# Side-chain swaps in a minibinder against ribosomal protein bS16

An arginine on a loop of small ribosomal subunit protein bS16 marked this site, meeting two helices of a 94-residue minibinder at once. All structures and binding effects described here came from computation rather than experiment.

Target sequence: MLKIRLSRVGAKKKPKYRIVVADEQTKRDGKFLEVVGHYNPLIEPAEIKVVKERYNHWLSTGAQPTKSVINLFKRYEKVSRASR

Starting binder: SEEKKEAEKKYKEILPLINDAEYDFEQMEVDDFMALLDQAIYKLEKIKDKEYKKKLKNEFKEKYKSVKKLSEKSDNENAKEAVEDLAELIKKLQ

That arginine was target R28. Binder helix 2 lay across the site, with helices 1 and 4 adding contacts. Each step was compared with the current lead, initially the starting binder.

## Step 1: D24H/D31L

This pair was predicted to impair binding severely, leaving no reliable pose. Binder D24, on helix 1, had only grazed the target, whereas D31, on helix 2, had hydrogen-bonded to the target's R8 backbone and formed a salt bridge with R28. Losing D31 seemed costlier, but neither swap was isolated.

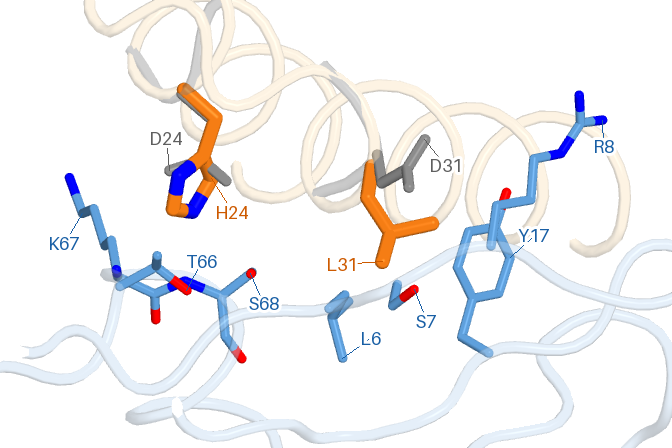
D24H/D31L overlaid on the earlier pose near target R8 and S68, with old side chains gray, new ones orange and target residues blue. The close-ups each come from a single predicted structure, whose polar contacts are dashed; a bond that most other predictions lack is treated as absent in the text.

## Step 2: N78E/E81K

Computed binding went down sharply with these helix 4 swaps. Binder N78 had hydrogen-bonded to target R28, which E81 had brushed. The variant could not be placed confidently, and either swap might have been responsible.

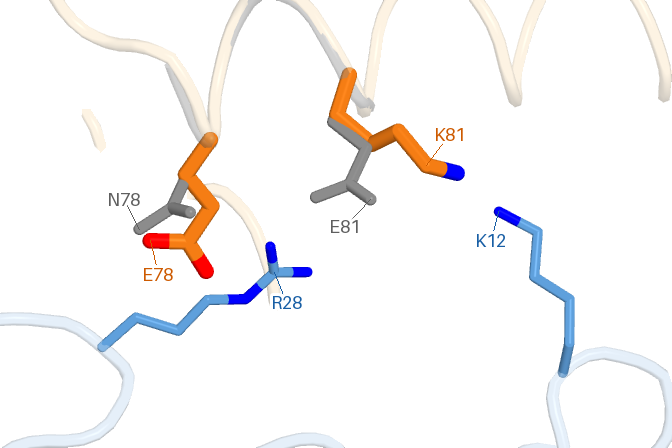
N78E/E81K overlaid on the earlier pose, beside target K12 and R28.

## Step 3: N78E

Alone, N78E was predicted to improve binding, and it entered the current lead. The glutamate still rested against target R28 and now hydrogen-bonded to its backbone. Negative charge plausibly suited the arginine despite nearby target D29. This implicated E81K in the preceding loss, perhaps through repulsion from R28.

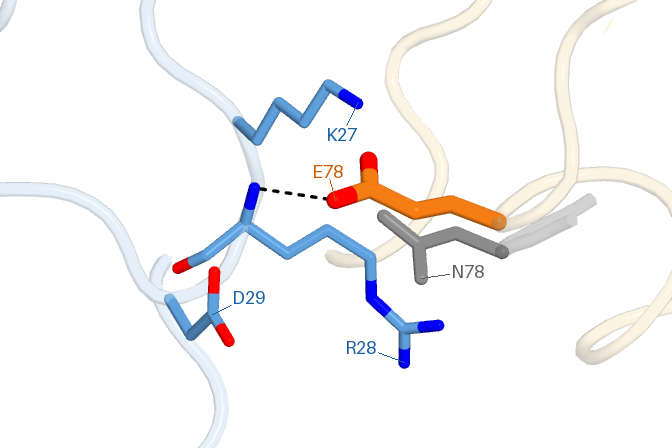
N78E with target K27, R28 and D29.

## Step 4: Y23Q

Y23Q, on helix 1, was expected to reduce affinity. Both side chains touched target K67, but binder D20 lost its salt bridge to that lysine. The broad aromatic ring may have supported the lysine better.

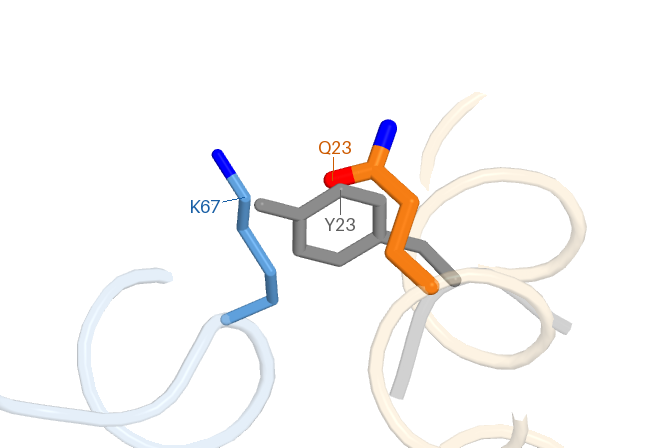
Y23Q beside target K67.

## Step 5: A35E

The helix 2 swap A35E was predicted to be highly damaging. Alanine had nestled against target Y17 and Y39, its backbone hydrogen-bonding to Y17. Glutamate gave no dependable pose, probably being too large and polar for that space.

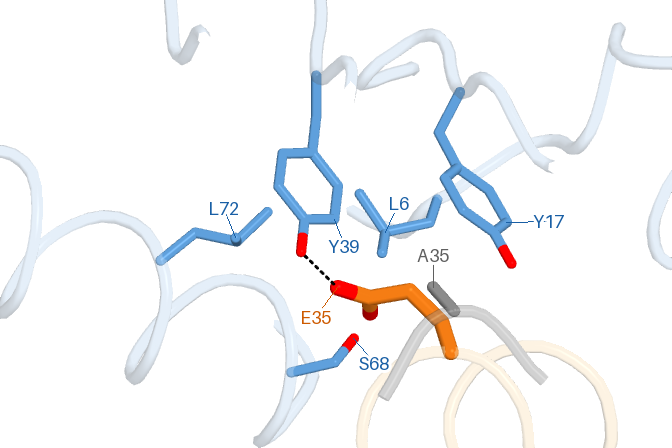
A35E among target L6, Y17, Y39 and L72.

## Step 6: D32Y

Computed binding fell steeply with D32Y. This helix 2 aspartate had hydrogen-bonded to target T66, S68 and the L6 backbone. A bulky ring presumably could not reproduce that compact network, and no convincing complex emerged.

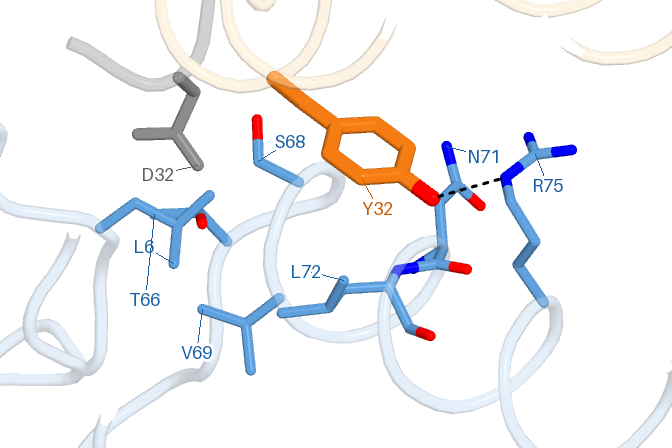
D32Y with target L6, T66 and S68.

## Step 7: D31K

D31K was expected to reduce affinity greatly. Aspartate had engaged target R28 and the R8 backbone, whereas lysine left the binder's placement uncertain. Positive charge between two arginines was the likely problem.

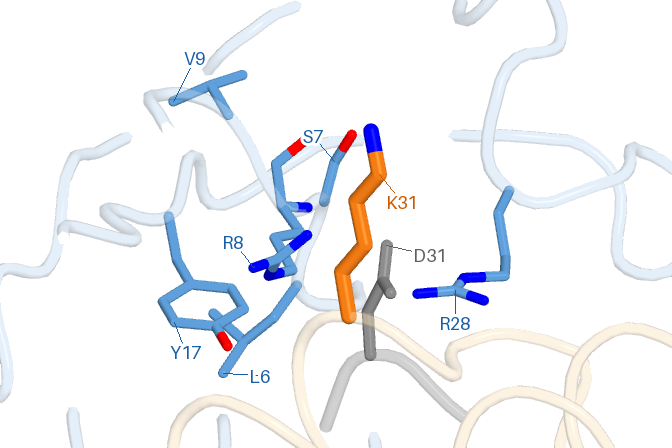
D31K overlaid on the earlier pose, near target S7, R8 and R28.

## Step 8: D20V

On helix 1, D20V was predicted to impair binding heavily, and no trustworthy pose remained. Aspartate had paired with target K67 and hydrogen-bonded to N71. Valine's nonpolar side chain could do neither, which may have contributed.

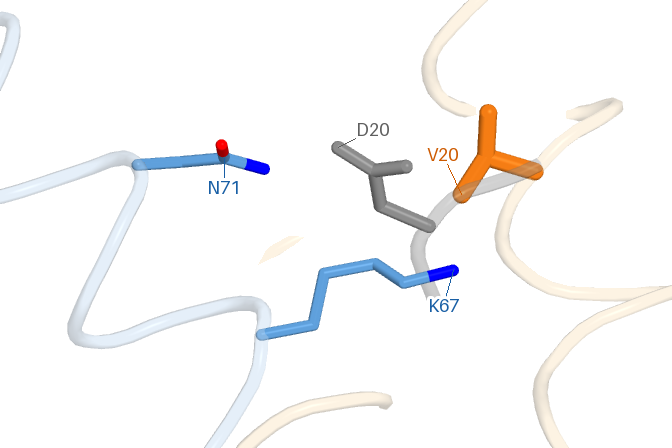
D20V beside target K67 and N71.

## Step 9: I41A

Computed binding went up with I41A, which was carried forward. Neither residue at this helix 2 position touched the target consistently. Elsewhere, binder M34 gained contacts with target R8 and Y17, and binder D38 formed a salt bridge with R8. Binder D20 lost its links to target K67 and N71, and binder D32 its hydrogen bond to target S68. The helix may have settled differently, but these contacts did not clearly explain the gain.

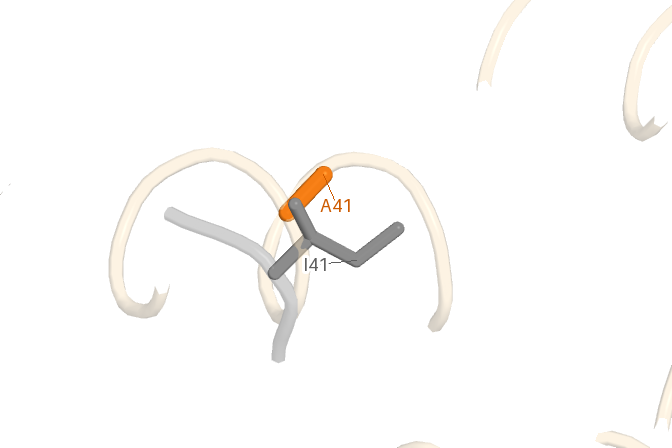
I41A, with no target residue close enough to draw.

## Step 10: D32F/Y42L

Together, these helix 2 swaps were predicted to be very damaging, with no reliable pose. Binder D32 had hydrogen-bonded to target L6 and T66, while binder Y42 had leaned on target L42 and I43. The resemblance to D32Y cast suspicion on D32F, although Y42L's share remained unknown.

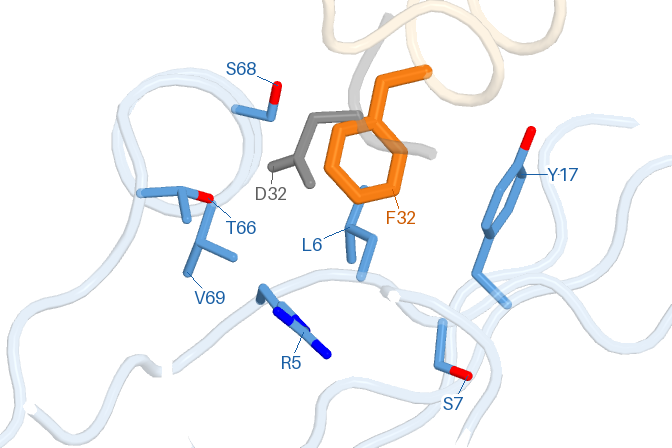
D32F among target L6, T66 and S68.

## Step 11: D20E

D20E was predicted to be tolerated, with about the same binding, and was not kept. In the current lead, D20 had no steady partner. Glutamate reached target N71 and formed a salt bridge with R75, but binder Y23, D24 and M34 each lost a contact, possibly cancelling the benefit.

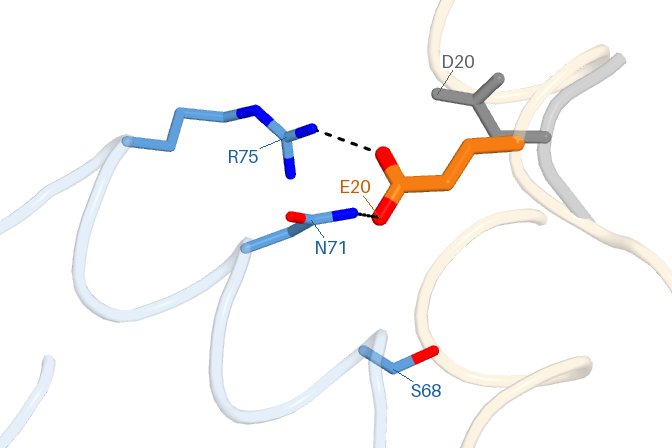
D20E with target S68, N71 and R75.

## Step 12: D31R

A large drop in computed binding followed D31R. The aspartate's bonds to target R8 and R28 gave way to an unresolved pose. Arginine fared like lysine, supporting the inference that this basic patch favored an acid.

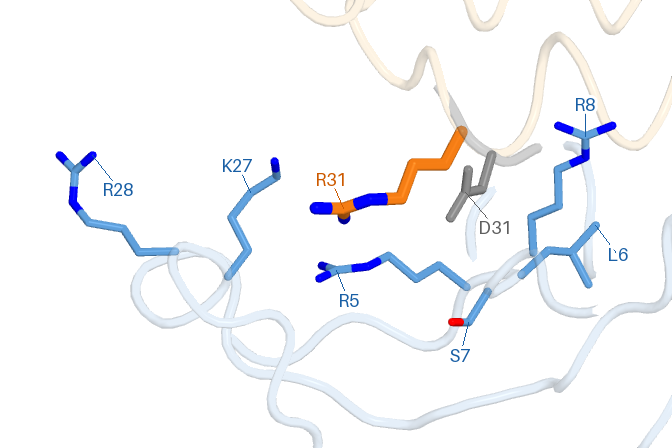
D31R near target R8, K27 and R28.

## Step 13: Q39E

Q39E, on helix 2, was predicted to be advantageous and joined the current lead. Glutamate preserved the hydrogen bond to target Y39 and the contact with P41, while adding packing and a hydrogen bond with Y76. A carboxylate plausibly suited the two tyrosine hydroxyls. Binder K10 and L17 also gained contacts with target E44 and R75, respectively, although binder M34 and A35 lost backbone bonds to target Y17.

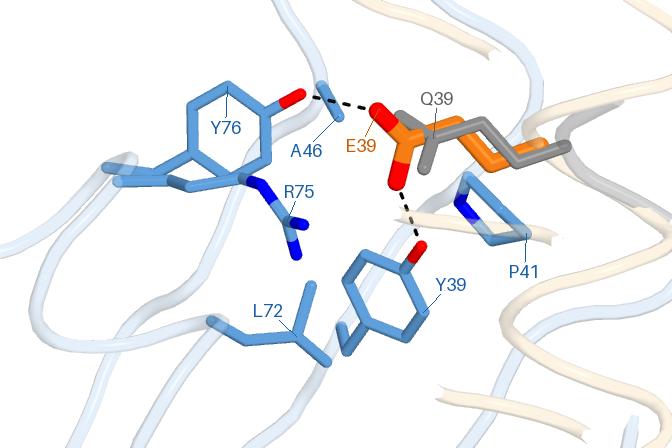
Q39E with target Y39, P41 and Y76.

## Step 14: Y23R

Y23R was predicted to impair binding. Arginine stayed against target K67 and added a hydrogen bond to S68. Despite other gains, binder D20 lost a salt bridge it now had with target R75, and binder D24 and L36 lost contacts with S68. As with glutamine, a flexible polar chain seemed a poor substitute for the ring.

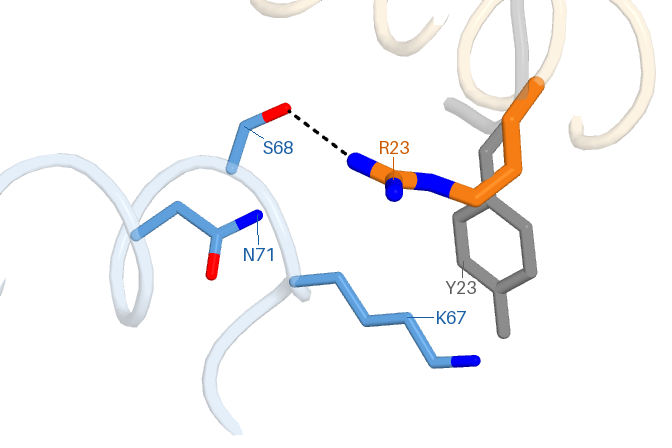
Y23R beside target K67, S68 and N71.

## Step 15: D32E

D32E was expected to reduce affinity drastically. Aspartate had hydrogen-bonded to target T66 and the L6 backbone, while glutamate yielded no credible pose. With charge unchanged, the extra length was the likely obstacle, consistent with the aromatic swaps here.

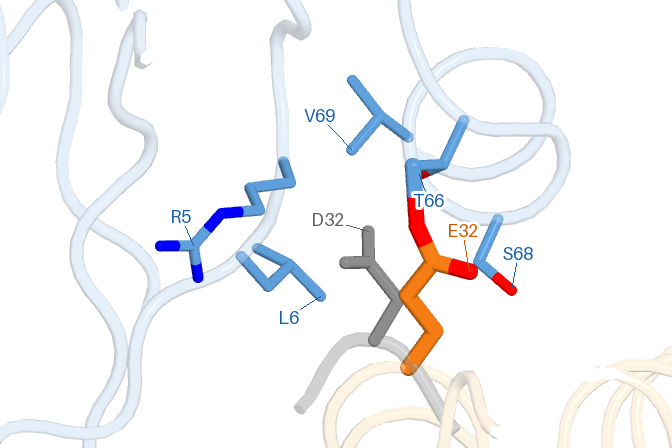
D32E among target R5, L6, T66 and S68.

## Step 16: D20K

Computed binding went down with D20K. Aspartate had hydrogen-bonded to target N71 and paired with R75, but lysine merely skimmed N71. Alongside valine and glutamate, this suggested a preference for an acid, though the contacts did not explain why valine had cost more.

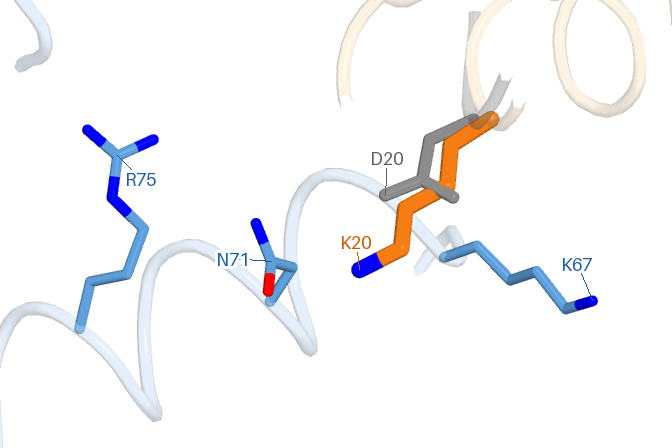
D20K near target K67, N71 and R75.

## Step 17: D24A/K92E

This pair was expected to enhance affinity, and both swaps were kept. Alanine gave up binder D24's hydrogen bonds to target S68, while binder D32 regained its own bond to that serine. On helix 4, position 92 only brushed target K13 before and after. Freeing S68 or placing an acid near K13 could have helped, but neither was tested alone.

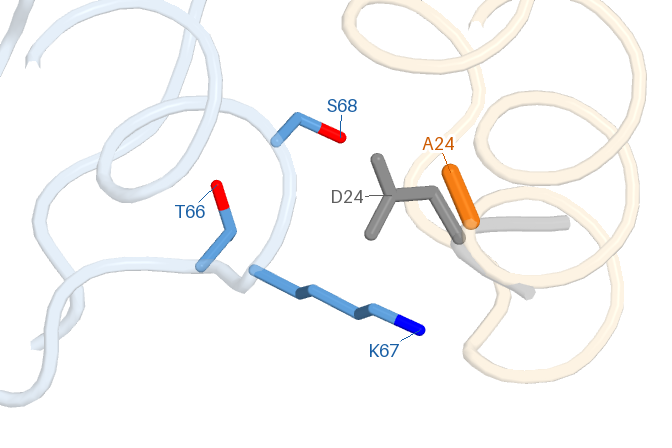
D24A beside target T66, K67 and S68.

## Step 18: A35I

A35I was predicted to be severely damaging. Where alanine had fitted against target Y17 and Y39, isoleucine produced no dependable pose. Since charged and hydrophobic replacements both fared badly, size appeared to be the constraint.

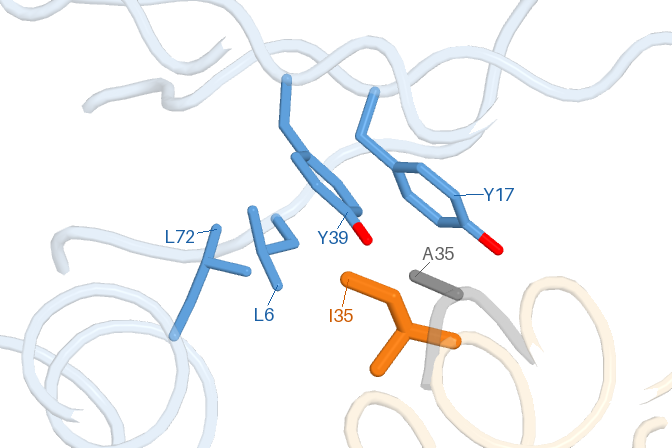
A35I among target L6, Y17, Y39 and L72.

## The design with D24A/Q39E/I41A/N78E/K92E

The step 17 design was the best overall, with predicted binding far better than the start's and a confidently modelled interface.

Final binder: SEEKKEAEKKYKEILPLINDAEYAFEQMEVDDFMALLDEAAYKLEKIKDKEYKKKLKNEFKEKYKSVKKLSEKSDNEEAKEAVEDLAELIKELQ

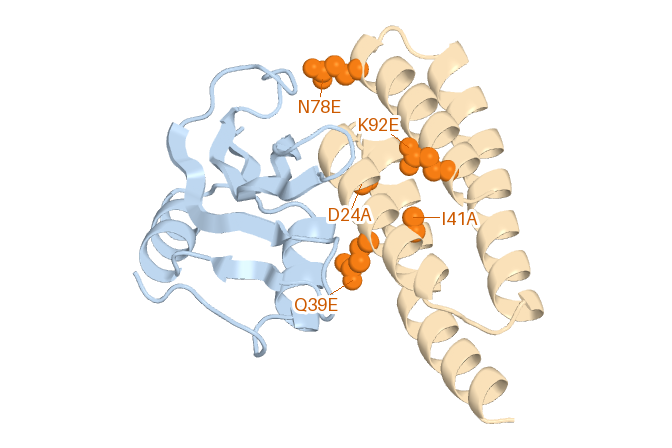
The whole final complex, with the target pale blue, the binder pale orange and side chains that differ from the start as orange spheres.

The predictions favored an acidic, closely fitted binder helix 2. Its core was D31 against target R8 and R28, D32 against target L6, T66 and S68, a small A35 against target Y17 and Y39, and E39 between target Y39 and Y76. Around that core, they favored an acid at binder position 20 near target N71 and R75, tyrosine at 23 against target K67, and glutamate at 78 beside target R28. I41A seemed to help indirectly, while D24A/K92E was supported only as a pair.

They disfavored positive charge at binder positions 20, 31 and probably 81, valine at 20, flexible polar replacements at 23, and every larger side chain tried at 32 or 35.